Interviewer: The target is an excisionase-family DNA binding domain-containing protein from Desulfovibrionaceae.

Target sequence: MSDTSKQPRLLTVREVADTLRVHRRTAYRLITRGDIKAIKIGTQWRVLEEALLDFIASGWKDAAHRPKPEKGPRQLRLPLDEE

Starting minibinder: GPPLNEYGYTAEEMAIFEAIMNQDEPATRRIVERYAPDEPRAQAVLSVLENGIVISPREAGDLAERAADEVIAALRRQRAAQ

Backbone model:
Amino acid sequence: MSDTSKQPRLLTVREVADTLRVHRRTAYRLITRGDIKAIKIGTQWRVLEEALLDFIASGWKDAAHRPKPEKGPRQLRLPLDEE
Amino acid sequence: GPPLNEYGYTAEEMAIFEAIMNQDEPATRRIVERYAPDEPRAQAVLSVLENGIVISPREAGDLAERAADEVIAALRRQRAAQ
């Protein structure tokens, strides 16, 4: 039974930091760098609770059987330079 | 001195950090103009926001964090000189 009466919970950066037990600076880094999926609503970051749980779960699985990140050179140069 | 949060920021510094990391253009403009008008990363992040420049989330996050550090350092230098 899909229960659509519950709205997805959107977390603030502070709530993400509290959940992960990290400082807000670290939570901001994870969010703004794209390590945790997030959206902006107005000027504020919001993280779906499911996205935070997925991040936690992927970190847990990575610790058990982490696929080695291949050092792939193809996408390492970023051409953006705004002067 | 003024009270510091768990990261070692005052409330004013934390507000500055959050505005820049939230990529809040009006707030970032006011902050950079007031505290760090001559700082290169602060000007770069403001330029990205003002011009709607598309960069990757990793690049945007790295630039914002470096800019925030630069602004807070500039603020601290101004206060130490008073």
């Amino acid at each position: 039974m899909s229960d659509t009466s519950k709205q997805p919970r959107l977390l603030t950066v502070r709530e993400v930091a509290d959940t992960l037990r990290v400082h807000r600076r670290t939570a901001y880094r994870l969010i703004t760098r794209g390590d945790i999926k997030a959206i902006k609503i107005g000027t504020q970051w919001r993280v779906l609770e499911e996205a935070l749980l997925d991040f936690i779960a992927s970190g847990w699985k990575d610790a058990a059987h982490r696929p080695k990140p291949e050092k792939g050179p193809r996408q390492l140069r970023l051409p953006l330079d705004e002067e | 001195g003024p009270p510091l949060n768990e990261y070692g920021y005052t409330a004013e510094e934390m507000a500055i950090f959050e505005a820049i990391m939230n990529q809040d253009e009006p707030a970032t403009r006011r902050i950079v103009e007031r505290y760090a008008p001559d700082e290169p990363r602060a000007q770069a992040v403001l330029s990205v926001l003002e011009n709607g420049i598309v960069i990757s989330p990793r690049e945007a996050g790295d630039l914002a964090e470096r800019a925030a550090d630069e602004v807070i350092a500039a603020l601290r230098r101004q206060r130490a000189a008073q």

Designer: Every structure and binding outcome here comes from computation rather than measurement.

Interviewer: What does Y9F/M14W/P57R do to the starting binder?

Designer: It is predicted to boost binding and becomes the current lead. In the binder's first helix, M14 rests against target R24, while the larger W14 reaches both R24 and Y28. Loop residue F9 gives up the tyrosine's hydrogen bond to target R25, and R57, in helix 4, settles against target G34, which proline only grazes. The broad tryptophan ring is a plausible source of the gain, but the three changes share the credit.

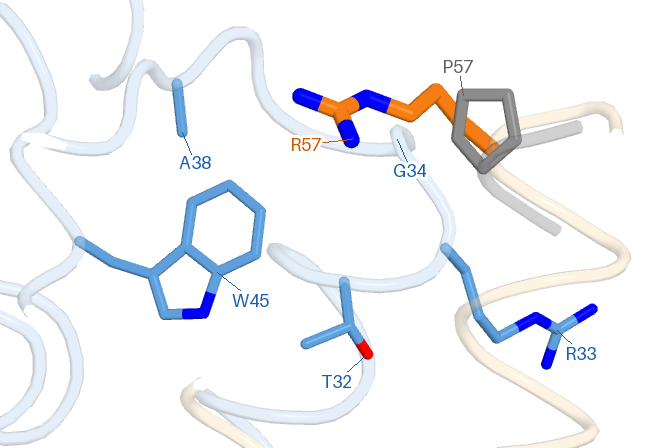
P57R near target T32, R33 and G34, with the old side chain gray, the new one orange and target residues blue. These views use one predicted model apiece and draw its polar contacts as dashes; the text goes by what most predictions agree on, which may be fewer bonds.

Interviewer: How does N22T/R57W/R58N fare on top of that?

Designer: It is predicted to diminish binding sharply, so the lead stands. In the lead, binder N22, in helix 1, has a backbone hydrogen bond to target K40, R57 lies against target G34, and R58 bonds backbone to backbone with target R33. The variant has no reliable bound arrangement, so I can't tell which of these is disturbed.

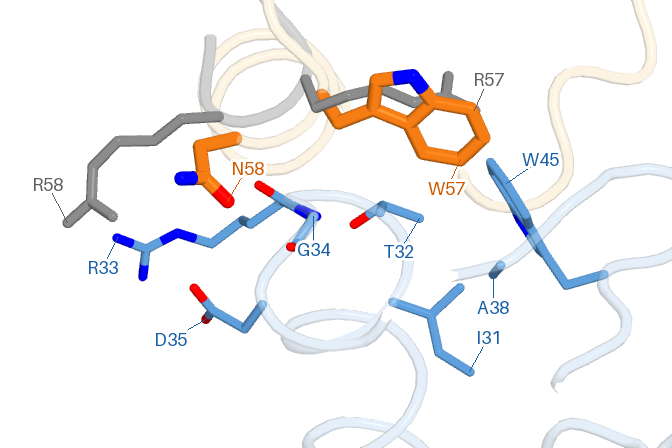
R57W/R58N laid onto the earlier design's pose, near target R33, G34 and D35.

Interviewer: And F9I/E65L?

Designer: That pair is predicted to be very harmful and is dropped. Binder F9 only brushes target R25, but E65, in helix 4, forms salt bridges with target R25 and R29. Leucine can pair with neither charge. That is the likelier cause, though the variant can't be placed with confidence.

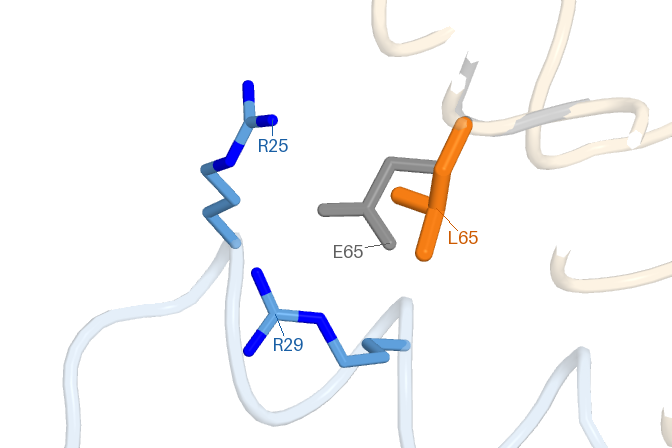
E65L laid onto the earlier design's pose, beside target R25 and R29.

Interviewer: What about N22E/R57A/A60L?

Designer: It is predicted to diminish binding greatly, and the lead is unchanged. E22 adds a charge where the binder's backbone meets target K40, A57 removes most of the side chain lying on target G34, and L60 adds bulk at a helix 4 position with no lasting target contact. Without a trustworthy complex, the cause stays open.

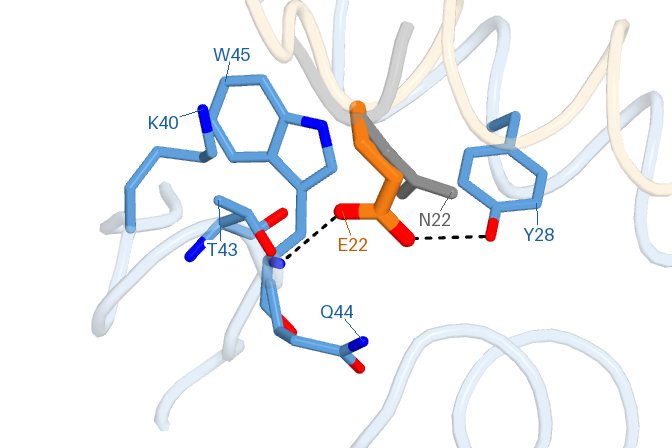
N22E with target Y28, K40, T43, Q44 and W45.

Interviewer: What happens with E18F/G61S?

Designer: This variant is predicted to be very harmful and is set aside. Binder E18, in helix 1, lies against target Y28 and hydrogen-bonds to it, a bond phenylalanine can't make. G61, in helix 4, just grazes target T32 and R33, where a side chain may be awkward. Either could matter, as the variant's placement is uncertain.

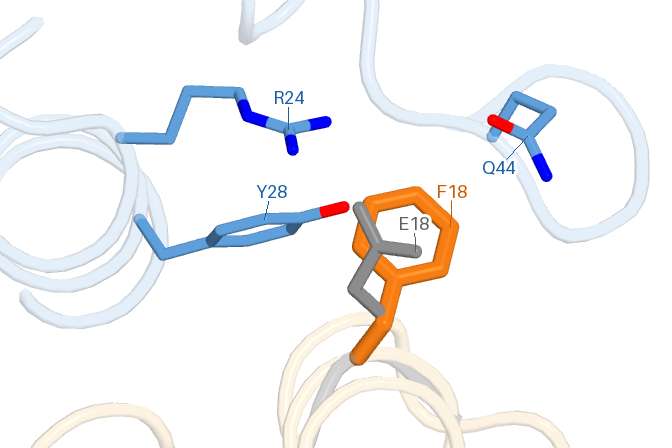
E18F laid onto the earlier design's pose, near target R24, Y28 and Q44.

Interviewer: How does A44R/V54P compare with the lead?

Designer: It is predicted to be helpful, and both changes carry forward. Neither binder position, 44 in helix 3 or 54 in a loop, has a steady contact with the target before or after. Elsewhere, binder E6 gains packing against target H23, and D62 against target R33. Proline might stiffen the loop ahead of helix 4, but direct contacts don't explain the gain.

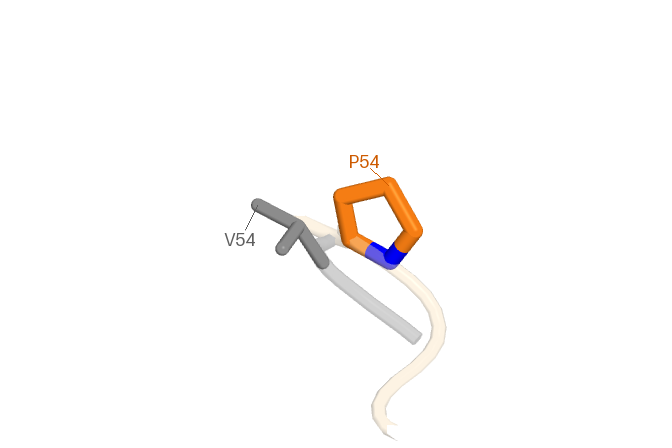
V54P with the old binder laid onto the new pose and no target residue close enough to draw.

Interviewer: What comes of R41W/G61A?

Designer: It is predicted to diminish binding sharply and isn't kept. Binder position 41, in helix 3, stays off the interface. The new methyl of A61 presses on target T32 and R33, while binder D62 loses its packing on R33, and R57 trades its contact with target G34 for a hydrogen bond to T32's backbone. The methyl may nudge its neighbours out of place.

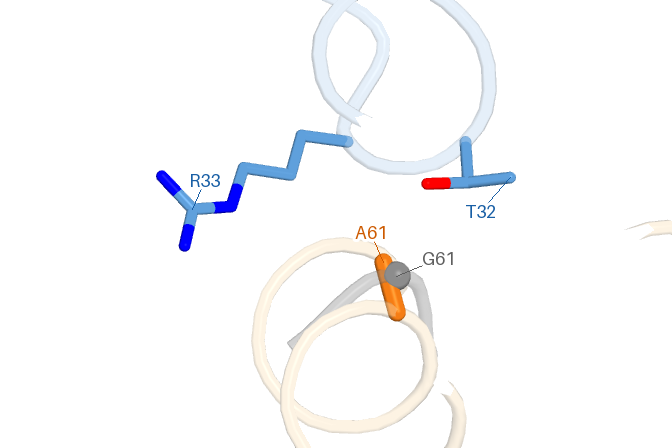
G61A beside target T32 and R33.

Interviewer: And the pair D24H/D62K?

Designer: It is predicted to be very harmful, so the lead holds. Binder loop position 24 touches target T43 with either side chain. In helix 4, K62 still lies along target R33, but the aspartate's salt bridge is gone and two positive charges now meet. That reversal is my main suspect, even though binder E65 picks up a salt bridge to R33.

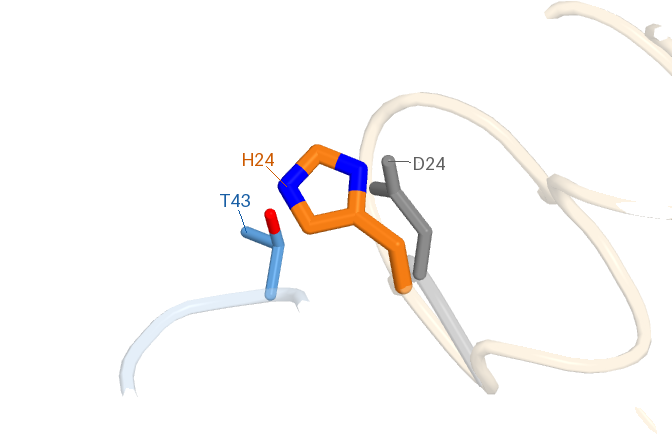
D24H beside target T43.

Interviewer: Where does P26G/T28I/G61A land?

Designer: It is predicted to diminish binding and is left behind. Binder positions 26 and 28, in helix 2, have no stable target contact. A61 again meets target T32 and R33, and binder D62 again loses its packing on R33. Binder N22 gains contact with target T43, but Q23 loses its backbone hydrogen bond to target K40. The repeat casts suspicion on alanine without isolating it.

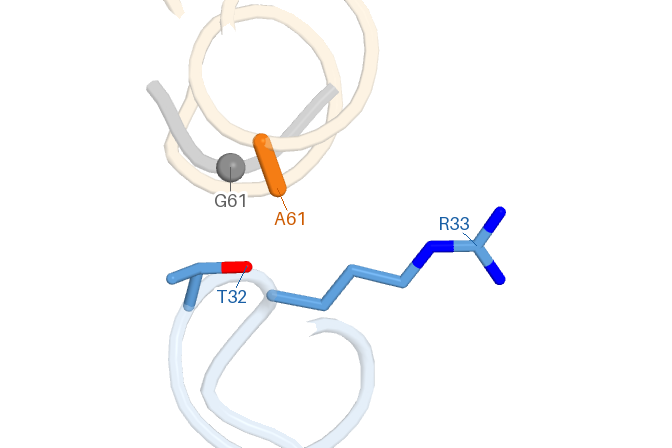
G61A with target T32 and R33.

Interviewer: What about E33R/R41W/G61A?

Designer: The combination is predicted to be very harmful and is discarded. The binder's own position 33, in helix 2, is off the interface, as is 41. The binder shifts on the target, with A61 against target T32 and R33, and D62's packing is lost once more. All three A61 variants add contact there yet fare worse, which suggests that helix 4 needs the close approach glycine allows.

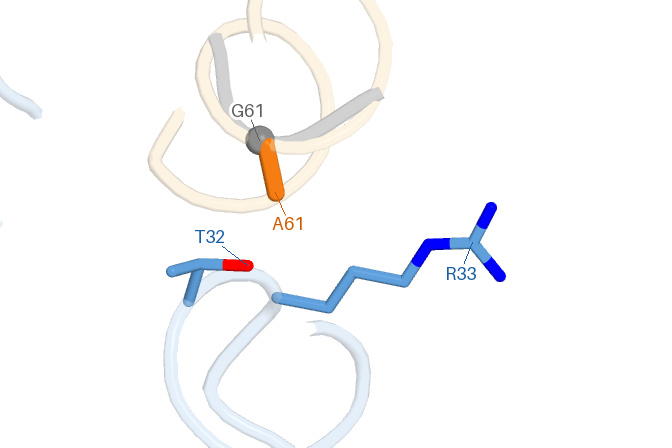
G61A near target T32 and R33, with the old binder laid onto the new pose.

Interviewer: How does E6A/E18G/D24Q do?

Designer: It is predicted to diminish binding greatly, and the lead stays. A6 trims a binder loop side chain that rests on target H23, and Q24 alters the one on target T43. G18 removes a glutamate that forms a salt bridge with target R24 and a hydrogen bond with Y28, and glycine may also loosen the helix. No dependable complex emerges to separate these effects.

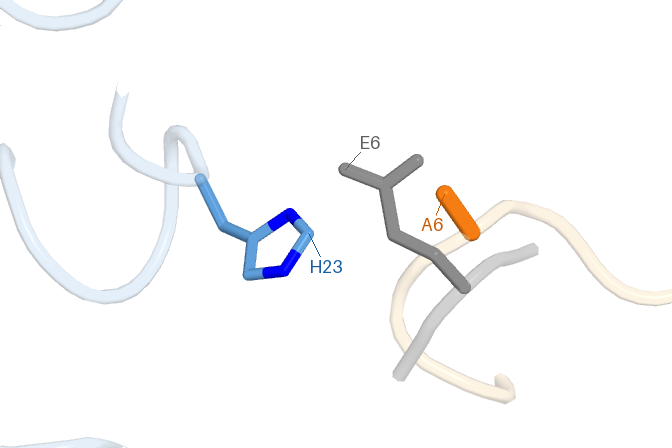
E6A laid onto the earlier design's pose, beside target H23.

Interviewer: And F17Y/E18D/R58A?

Designer: That variant is predicted to be very harmful and goes no further. Binder F17, in helix 1, sits against target R25 and Y28, where an added hydroxyl may not fit. D18 keeps the charge but may be too short to reach target R24 and Y28, and A58 can't keep the salt bridge to target D35. These are inferences from the lead, since the variant has no clear binding position.

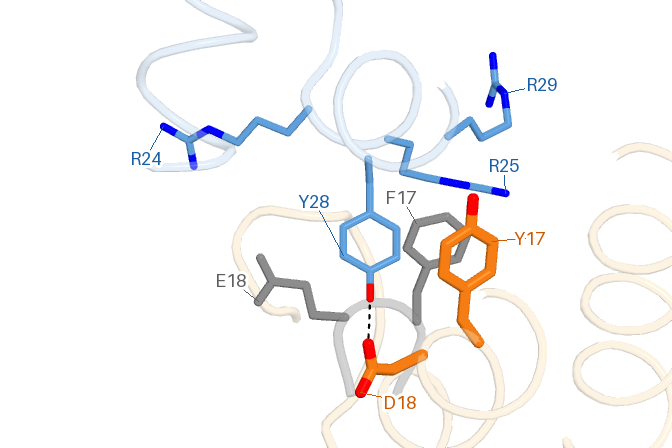
F17Y/E18D with target R24, R25, Y28 and R29.

Interviewer: What does Y7D/R41W do?

Designer: It is predicted to boost binding and takes over as the current lead. In the binder's opening loop, D7 keeps the tyrosine's packing against target H23 and R25. It exchanges a hydrogen bond to the backbone of target R24 for bonds to H23 and the backbone of R25, while binder F17 loses contact with target Y28. A small acid plausibly suits this basic patch. W41 stays off the interface, so D7 is the likelier contributor, though it isn't tested alone. W41 is at least tolerated here, which adds to the suspicion of A61.

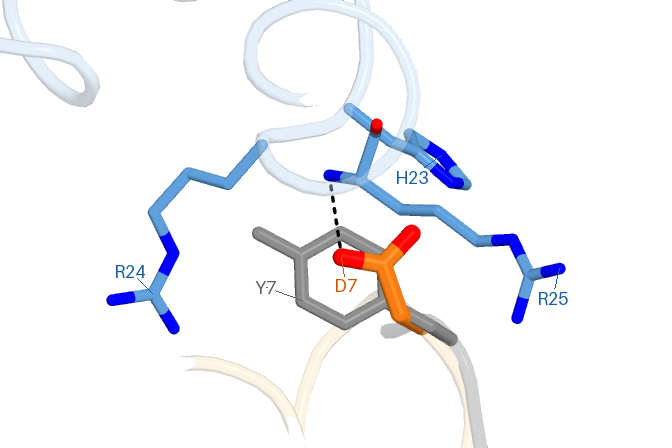
Y7D near target H23, R24 and R25, with the old binder laid onto the new pose.

Interviewer: How about W14D/E18L?

Designer: It is predicted to diminish binding sharply and isn't adopted. Binder D14 gains a salt bridge to target R24 but gives up the ring that covers R24 and Y28. L18 still touches Y28 without the hydrogen bond. Nearby, binder D7 leaves target H23 and pairs with R24, while E6 loses its own bridge to R24. The new charge pairs and extra packing by binder F17 apparently can't repay these losses.

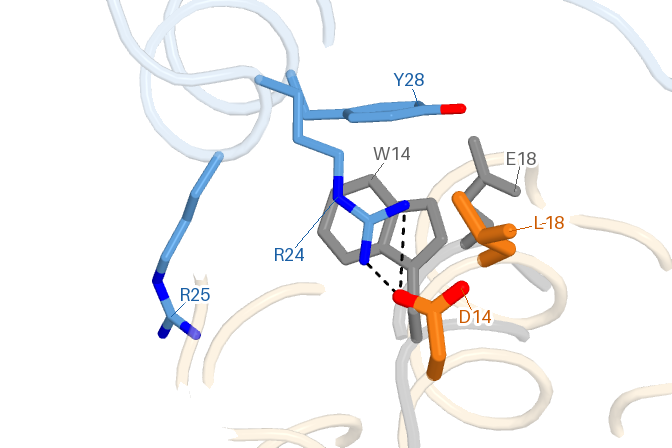
W14D/E18L with target R24, R25 and Y28.

Interviewer: What is the result for D7S/N22Q/G61D?

Designer: It is predicted to be very harmful, leaving the lead in place. S7 removes the binder's charge beside target H23 and R25, and Q22 lengthens a side chain that rests on target T43. D61 might seem a partner for target R33, but it could crowd the site, as alanine and serine may. The modelled complex is too uncertain to assign blame.

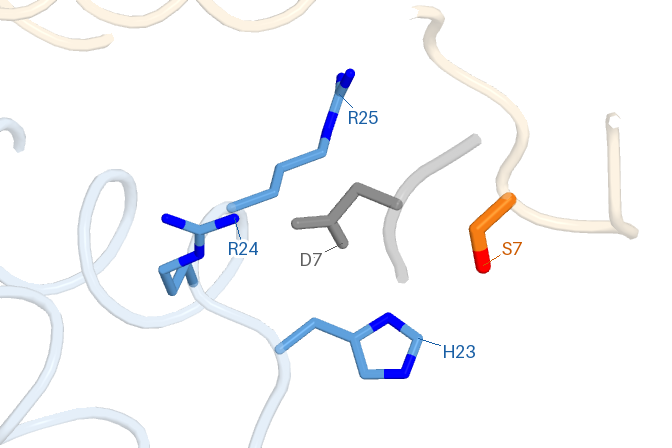
D7S laid onto the earlier design's pose, near target H23, R24 and R25.

Interviewer: And E65R/D69S?

Designer: This pair is predicted to diminish binding greatly and is rejected. In the lead's helix 4, E65 forms salt bridges with target R25 and R29, and D69 with R25. The variant removes both acids and points an arginine toward those arginines. It has no reliable pose, but lost attraction and added repulsion are a natural reading.

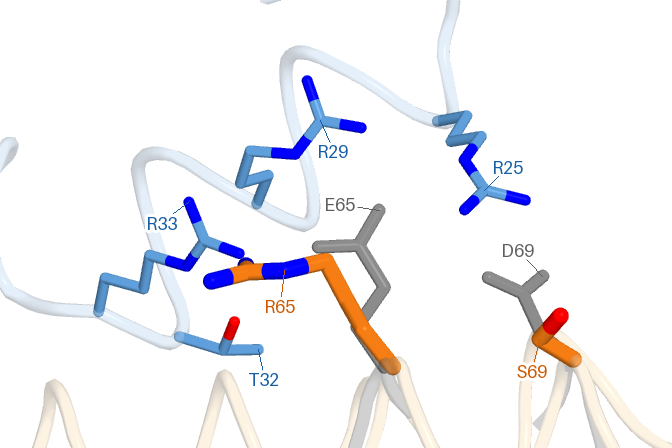
E65R/D69S laid onto the earlier design's pose, near target R25, R29, T32 and R33.

Interviewer: Which design is best overall?

Designer: The one combining Y9F/M14W/P57R, A44R/V54P and Y7D/R41W. It is predicted to bind far better than the start, with a confidently modelled interface.

Final sequence: GPPLNEDGFTAEEWAIFEAIMNQDEPATRRIVERYAPDEPWAQRVLSVLENGIPISRREAGDLAERAADEVIAALRRQRAAQ

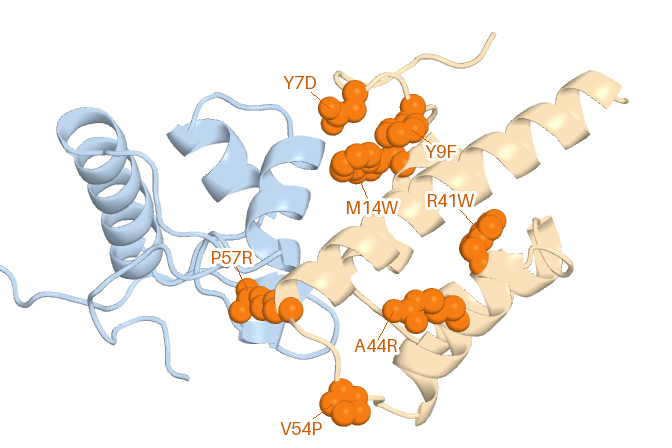
The final complex, with the target pale blue, the binder pale orange and side chains that differ from the start as orange spheres.

Interviewer: What does this target want from a binder?

Designer: The predictions favor acids facing its basic surface: binder E6 and D7 at target H23, R24 and R25, D62 at R33, E65 at R25 and R29, and D69 at R25. They favor aromatic packing from helix 1, with W14 on target R24 and Y28 and F17 on R25, while binder E18 hydrogen-bonds to Y28 and M21 rests against it. The backbone of binder residues 21 to 23 holds target W45 and K40, and binder R57 and R58 lie against target G34 and R33.

They disfavor removing or reversing the helix 4 acids, replacing E18 or N22, and putting a side chain on G61. Since these changes all come in combinations, each preference is an inference from the pattern.